# Interface edits in a nanobody against a Chryseobacterium F5/8 type C domain

The nanobody covers a surface of strands and adjoining loops on an F5/8 type C domain from Chryseobacterium, where a largely hydrophobic patch lies beside charged side chains. All structures and binding outcomes here are computed predictions, not measurements.

Target sequence: MDAQNHSQHMEPLRGTEDHTPISQETIASPIIKADRIFDFSTKVEITPQNPGDKIYYMTLDAGDVNKKKKFAVYKKPFTISKTTQVQAYTERKREKSSVVTANFNRRPNYWEVTTLSKVNPQYIATGKFALIDGIRGDIDWKKGDWQGYLGQNFETVIDFQSPLQITQITSTYLQDNKSLILMPKKVEYYASMNAKDYFLLDTIENDIDPKDEKVQTKDFTTEVLPTEARYLKVKAYYVGKLPGWHQKTGGETYIFVDEISVK

Starting nanobody: QLQLVESGGGLVQAGGSLRLSCTASGSTNSIGWFRQGPGKEREFVAYILWSSGFTYYADSVKGRFTISRDNAKNTLYLQMNSLKSEDTAVYYCAAISADPGGRDTVWGKGTRVTVSS

Predicted complex (target, then binder):
């Protein structure tokens, strides 16, 4: 029903090697940047796509129950510490861009974790929620901040309890070669809306030499296109039994995992 | 600096077809299409992972839209068939750079698709 269907002189497109003109009459919306999912706080930065465009914004959080806030002029970055919706537009002279909306979620402590692998009872950390509790493992793994999985892949599903938009996923692993703890050979990240149909977001290959005797950690971090998901699956592939170069060749190996985070 | 240039938008009758193109100026880890309809938030349409070739589609477009790429031209395509009025939107190409340290999604300026009934 929009009158724009009759804008002047535009030719219909046919979906082939297309030479029709492109009509672009709107000014570009601003970019709203912060951690999409955060533990305590995140800094919000709003930038124009065209330098010099004026930015107006507003924020809505749980304290804004009636949602009667007005747009204000954006002048500098600001910090949020609650789940917050940020809306923004640019203005040039008397023209306004479309309003963009970004949602930034404080990680709720009610996410559920279902680990499909069997953790070694000696290395359970704080239990099944250790993977999402925000406690980063020390390189000194004997302090007990790591979950250990012997002779198997690590596979877990996080249920966010509602759809979230994610743009970054990290899982963190330990290598202590002499203790039979090796990096996974690769990590796969999957998303789903229904816990049935999973789609691959990315695969990250290990780049830590398994012969390296330095005790070290590695973050397997991927940036993904903004993805709406309720369920996140993480699968880390163990290297198998110790290879012939190791003095304990033929022995099983551990995956030690600390934390899974999303942003 | 990765840049994305879309083309192929226009006015089309319901039930018709349209092909969108997006040329990337550099290597990408993932690249895909989003759209923003009137009064709506920007929503996912489809993507392809560069290394694996895996594709994924939003439920609303499955079976009607096909994402593909031409590696030689560094160009992403969205073939849109059986178009409906609800497909009316500005379509954005989006990518994650393969370059180290690129953490933000890079967006194109968008191309407008209008589906008339």
């Amino acid at each position: 029903m929009d009158a724009q269907n009759h804008s002047q002189h535009m030719e219909p497109l046919r979906g082939t090697e297309d030479h029709t003109p492109i009509s672009q009459e709107t000014i570009a919306s601003p970019i709203i940047k912060a951690d999409r999912i955060f533990d305590f706080s995140t800094k919000v930065e709003i930038t124009p796509q065209n330098p010099g465009d004026k930015i107006y914004y507003m924020t809505l959080d749980a304290g804004d129950v009636n949602k009667k806030k007005k747009f204000a002029v954006y002048k500098k970055p600001f910090t949020i510490s609650k789940t917050t919706q940020v809306q923004a537009y640019t203005e040039r002279k008397r023209e306004k861009s479309s309003v963009v909306t970004a949602n930034f979620n404080r990680r709720p402590n009610y996410w559920e974790v279902t680990t499909l692998s069997k953790v070694n009872p000696q290395y359970i950390a704080t239990g099944k929620f250790a993977l999402i509790d925000g406690i980063r493992g020390d390189i000194d793994w004997k302090k007990g901040d790591w979950q250990g999985y012997l002779g198997q892949n690590f596979e877990t599903v996080i249920d966010f309890q509602s759809p979230l938009q994610i743009t970054q996923i990290t899982s963190t692993y330990l290598q202590d070669n002499k203790s039979l703890i090796l990096m996974p050979k690769k990590v796969e990240y999957y998303a789903s809306m229904n816990a049935k149909d999973y789609f691959l977001l990315d695969t990250i290959e290990n780049d830590i030499d398994p012969k390296d005797e330095k005790v070290q950690t590695k973050d397997f971090t991927t940036e993904v296109l903004p993805t709406e998901a309720r369920y996140l699956k993480v699968k880390a592939y163990y290297v198998g039994k110790l290879p012939g170069w190791h003095q304990k060749t033929g022995g099983e190996t551990y995956i030690f995992v600390d934390e899974i985070s999303v942003k | 600096q990765l840049q994305l240039v879309e083309s192929g938008g226009g006015l089309v009758q319901a039930g018709g077809s349209l092909r969108l193109s997006c040329t990337a100026s550099g290597s990408t880890n993932s690249i895909g299409w989003f759209r923003q309809g009137p009064g709506k938030e920007r929503e996912f349409v489809a993507y392809i992972l560069w290394s694996s070739g895996f594709t994924y589609y939003a439920d609303s477009v499955k079976g009607r839209f096909t994402i593909s790429r031409d590696n030689a031209k560094n160009t992403l395509y969205l073939q849109m068939n059986s178009l409906k009025s609800e497909d009316t939107a500005v379509y954005y190409c989006a990518a994650i750079s393969a370059d180290p340290g690129g953490r933000d999604t890079v967006w194109g300026k968008g191309t407008r698709v209008t589906v008339s009934s």

Numbering is sequential along each chain and follows no antibody scheme. Initially, binder S30, F34, I96, T105 and W107 gather around the target stretch from E223 to P226, while binder Y47, L49, F54 and Y56 cover target F199 to L201. Binder R103 rests against target E223, and binder D104 pairs with target K33. Each candidate is built on and compared with the best design so far, called the reference.

(1) I96Q ranks far worse than the starting design. Binder I96 lies against target E223, V224 and L225, whereas the glutamine candidate cannot be placed reliably on the target. A polar amide probably suits this partly hydrophobic surface less well than a branched hydrocarbon.

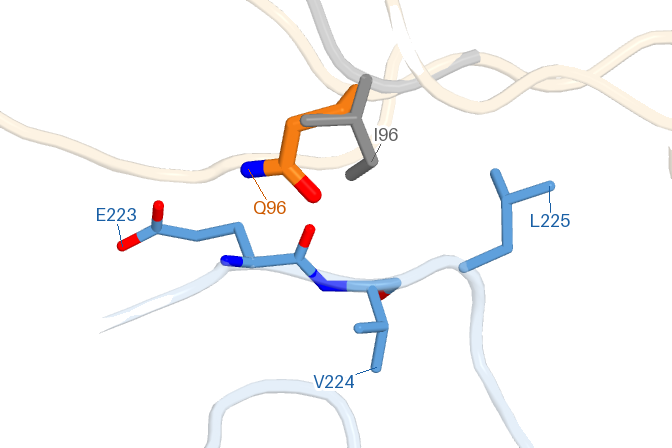
I96Q overlaid on the reference pose, with the old side chain in gray, the new one in orange and target E223, V224 and L225 in blue. In every panel, a dashed line is a polar contact in that particular model; the text follows the consensus of the predictions, so the two can differ.

(2) Y47H gives a large predicted loss. The tyrosine touches target F199 and L225 and hydrogen-bonds to the backbone of target L200; with histidine, the binding mode is uncertain. The shorter side chain may be unable to reach that backbone while keeping the packing.

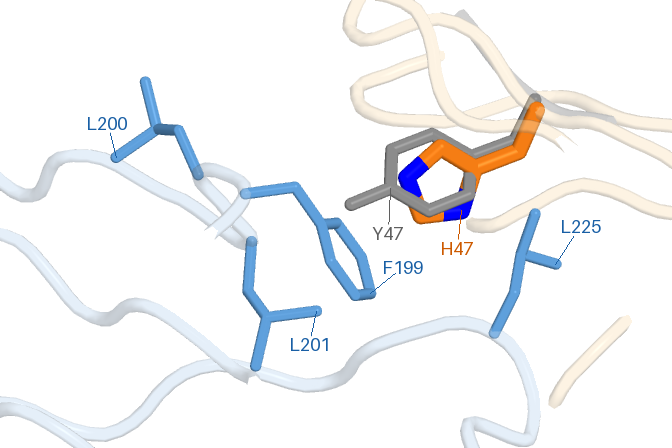
Y47H beside target F199, L200, L201 and L225.

(3) With T105Y, the candidate ranks far worse. Threonine sits against target P226, and tyrosine leaves no dependable model of the complex. The space beside the proline may be too small for an aromatic ring.

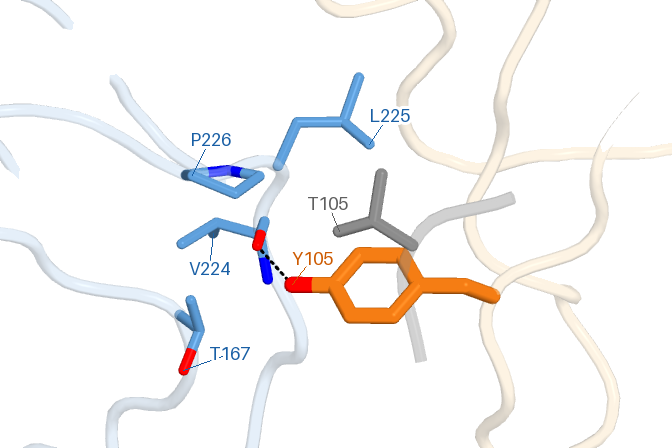
T105Y with target T167, V224, L225 and P226.

(4) D104Y brings a large predicted loss. Aspartate forms a salt bridge with target K33, which neutral tyrosine cannot replace, and no clear binding orientation emerges. Either the missing charge or the added bulk could be responsible.

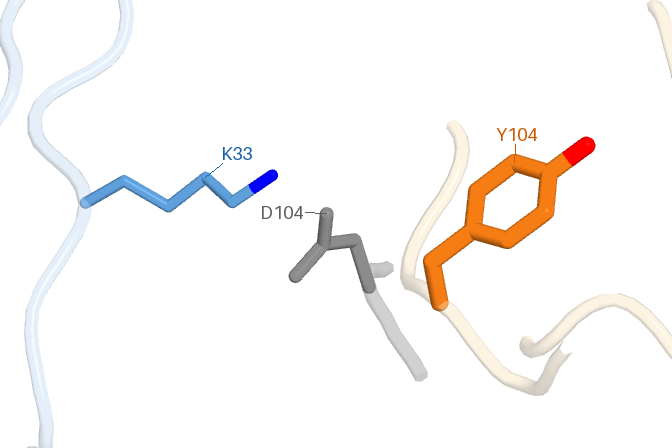
D104Y overlaid on the reference pose beside target K33.

(5) D104I also ranks far worse. The charge that pairs with target K33 is again removed, and the placement is again unreliable. Since aromatic and aliphatic replacements fare alike, loss of the carboxylate is the likelier cause.

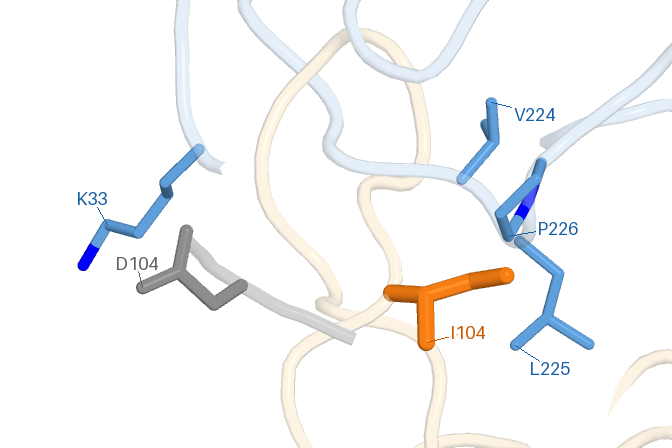
D104I overlaid on the reference pose, with target K33 and V224 to P226.

(6) N29K produces a large predicted gain. Asparagine has no consistent target partner. In a shifted pose, lysine forms salt bridges with target D202 and E223 and hydrogen-bonds to target T222 and the E223 backbone. Its length and positive charge appear to bring an unused acidic site within reach. K29 is carried forward.

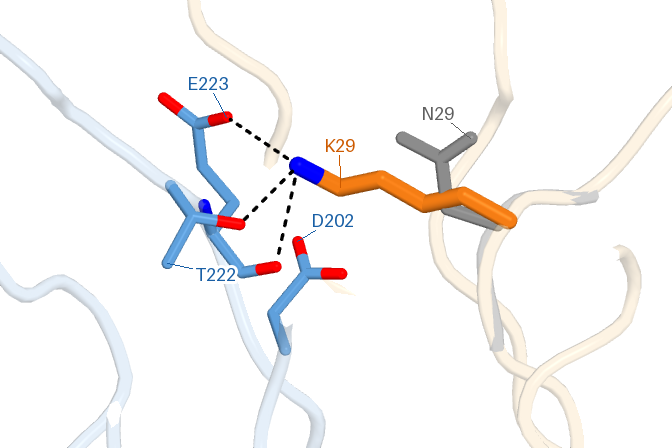
N29K with target D202, T222 and E223.

(7) S30Q ranks better. Serine only rests against target L225, while glutamine keeps that contact and adds a hydrogen bond to the same residue's backbone. Binder K29 loses its salt bridge to target E223, and binder Y47 its contact with target L225, but the bond made by the longer side chain seems to outweigh both. Q30 joins K29 in the reference.

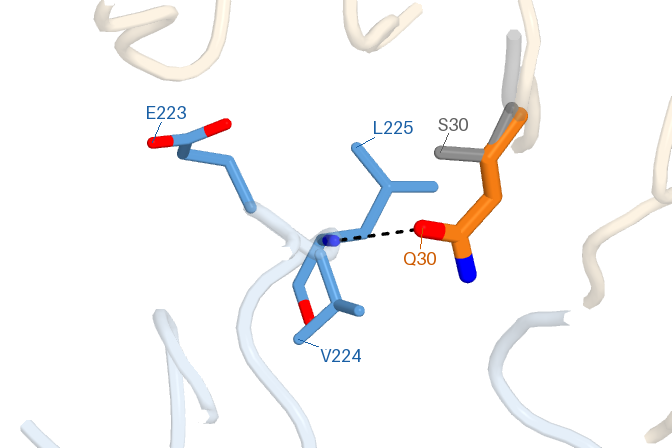
S30Q alongside target E223, V224 and L225.

(8) For A95W, the predicted loss is large. Alanine and tryptophan both merely graze target L225, so the indole adds little, and binder T105 loses contact with target P226. The bulky ring may disturb neighbouring binder residues, although the contacts do not fully explain so large an effect.

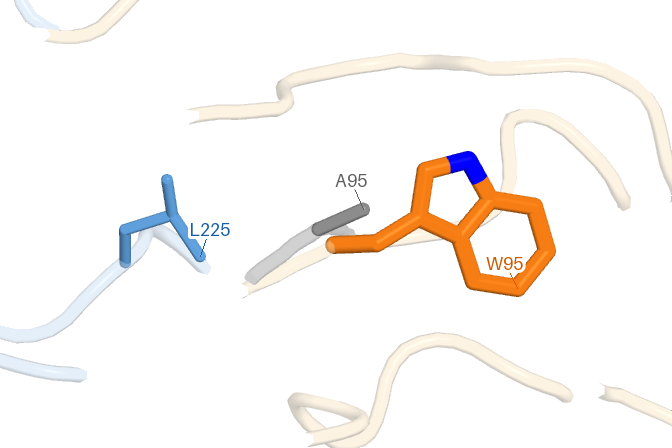
A95W near target L225.

(9) Q30R ranks far worse. Glutamine packs against target L225 and bonds to its backbone, but arginine yields no trustworthy pose. Its longer, charged side chain may not fit where the neutral amide does, particularly next to the positive charge of binder K29.

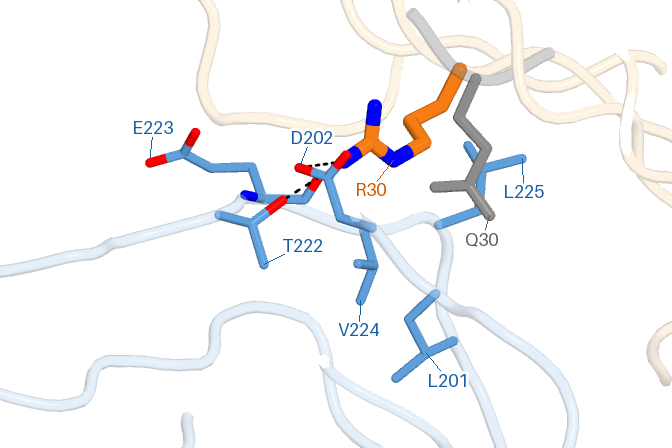
Q30R with target L201, D202 and T222 to L225.

(10) F54Y and R103H together give a predicted gain. In the reference, binder F54 touches target F199 and L200; tyrosine keeps both contacts and adds a hydrogen bond to the L200 backbone as the pose shifts. Binder R103 lies against target E223, which histidine only brushes. The added hydroxyl is a plausible contributor, but neither edit is tested alone, so the gain belongs to the pair. Both are carried forward.

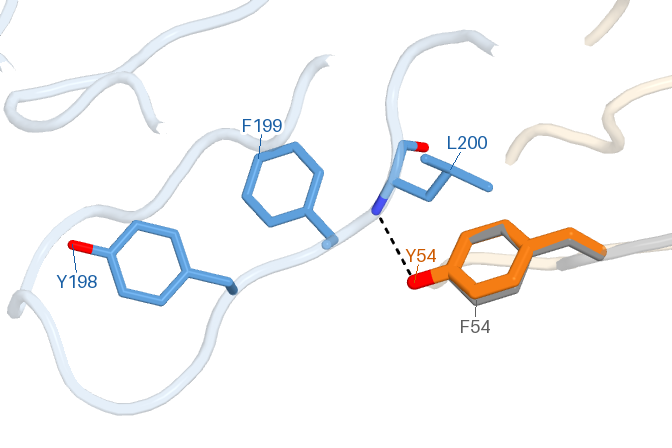
F54Y with target Y198, F199 and L200, the earlier binder overlaid on the new pose.

(11) G32I leads to a large predicted loss. Glycine makes only marginal contact with target L225, and the isoleucine candidate has no well-defined position on the target. There is probably too little room here for a branched side chain.

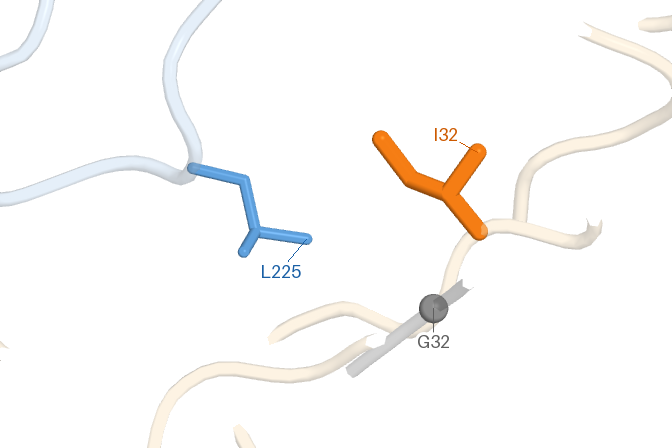
G32I beside target L225.

(12) The Q30I candidate ranks worse. Isoleucine still meets target L225, but its side chain cannot hydrogen-bond to the backbone. The pose moves, separating binder F34 from target P226 and binder Y47 from target F199. Taken with serine and arginine, this suggests that the position benefits from a neutral polar group of suitable reach.

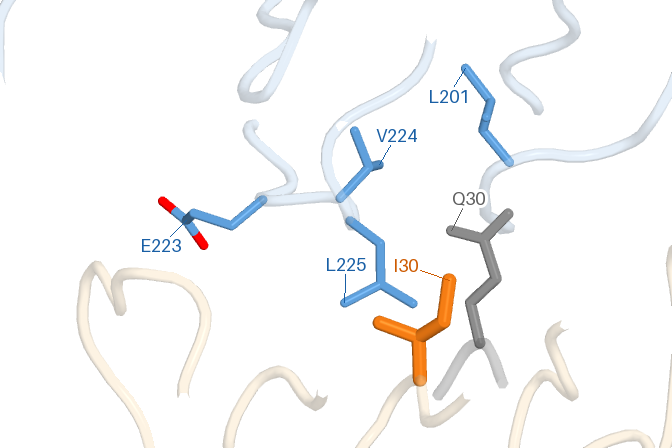
Q30I with target L201, E223, V224 and L225.

(13) Y56W leaves the ranking essentially unchanged. Either ring lies against target F199, although the pose shifts with tryptophan. An aromatic face appears sufficient, with no evident benefit from enlarging it, and the reference keeps Y56.

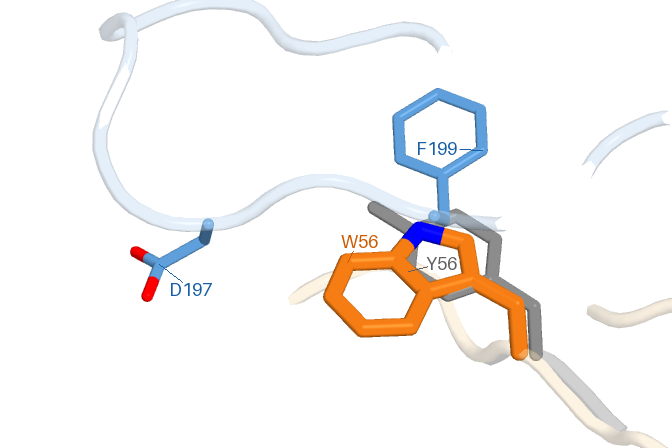
Y56W near target D197 and F199.

(14) D104I, now made in the current reference, again ranks far worse. The salt bridge to target K33 is removed, and the complex cannot be modelled with confidence. The contacts acquired elsewhere apparently do not compensate for this charge pair.

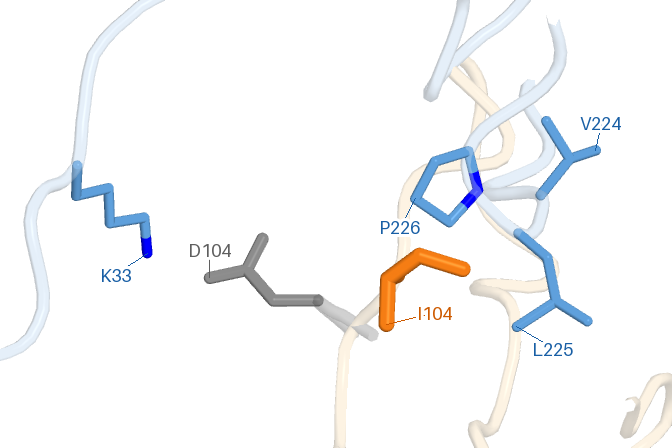
D104I superposed on the current reference pose, with target K33 and V224 to P226.

(15) Y47S results in a predicted loss. Tyrosine contacts target F199 and bonds to the backbone of target L200, whereas serine, in an altered pose, only skims target L225. It retains a hydroxyl but presumably lacks the reach and packing surface that the ring provides.

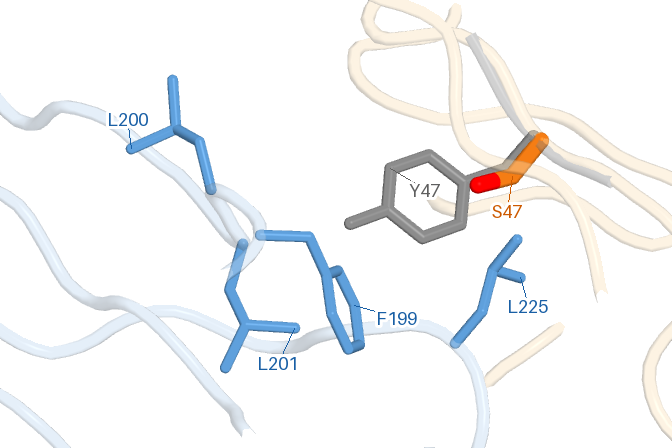
Y47S with target F199, L200, L201 and L225.

(16) Y47V ranks far worse. Valine packs against target L225 in place of the tyrosine's contacts with target F199 and L200. Elsewhere, binder K29 regains its salt bridge to target E223, and binder Q30 gains contact with target V224 and a hydrogen bond to the backbone of target L201. These additions seem unable to replace the tyrosine. The contacts do not explain why serine costs less than valine or histidine.

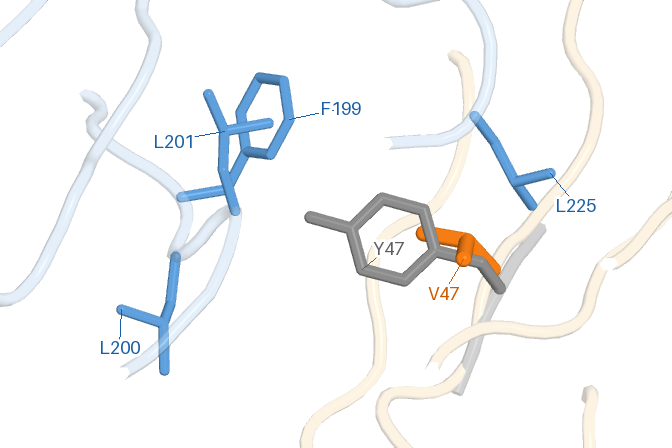
Y47V beside target F199, L200, L201 and L225.

The best design overall is candidate 10, which carries N29K, S30Q, F54Y and R103H. It ranks far better than the start, and its interface is predicted with confidence.

Final nanobody: QLQLVESGGGLVQAGGSLRLSCTASGSTKQIGWFRQGPGKEREFVAYILWSSGYTYYADSVKGRFTISRDNAKNTLYLQMNSLKSEDTAVYYCAAISADPGGHDTVWGKGTRVTVSS

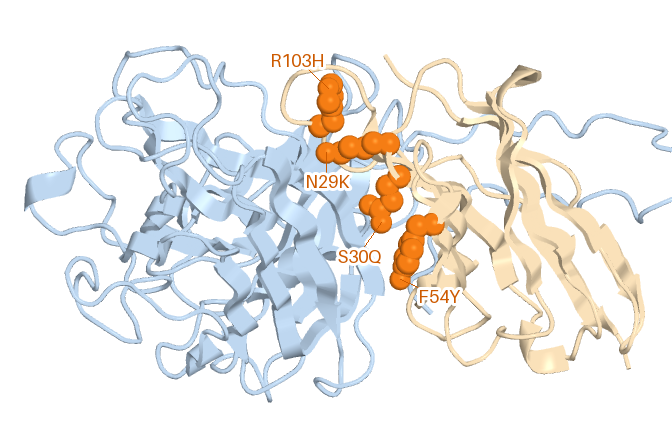
The whole final complex, with the target in pale blue, the binder in pale orange and the side chains that differ from the start as orange spheres.

The predictions favor a binder that combines hydrophobic packing with hydrogen bonds to the target backbone and well-placed charge pairs. Binder position 29 suits a lysine that reaches target D202, T222 and E223, and binder position 104 an aspartate facing target K33. Binder Q30 supplies a neutral amide to the backbone of target L225. Binder Y47 and Y54 cover target F199 and bond to the backbone of target L200, although Y54 is favored only as tested, together with H103. Binder position 56 accepts tyrosine or tryptophan.

Around target L225 and P226, the predictions favor keeping the binder's hydrophobic I96 and small G32, A95 and T105. Binder F34, L49 and W107 also provide packing but are not varied. The changes to avoid in the binder are added bulk at 32, 95 or 105, a polar amide at 96, arginine or isoleucine at 30, replacement of Y47, and removal of the negative charge at 104.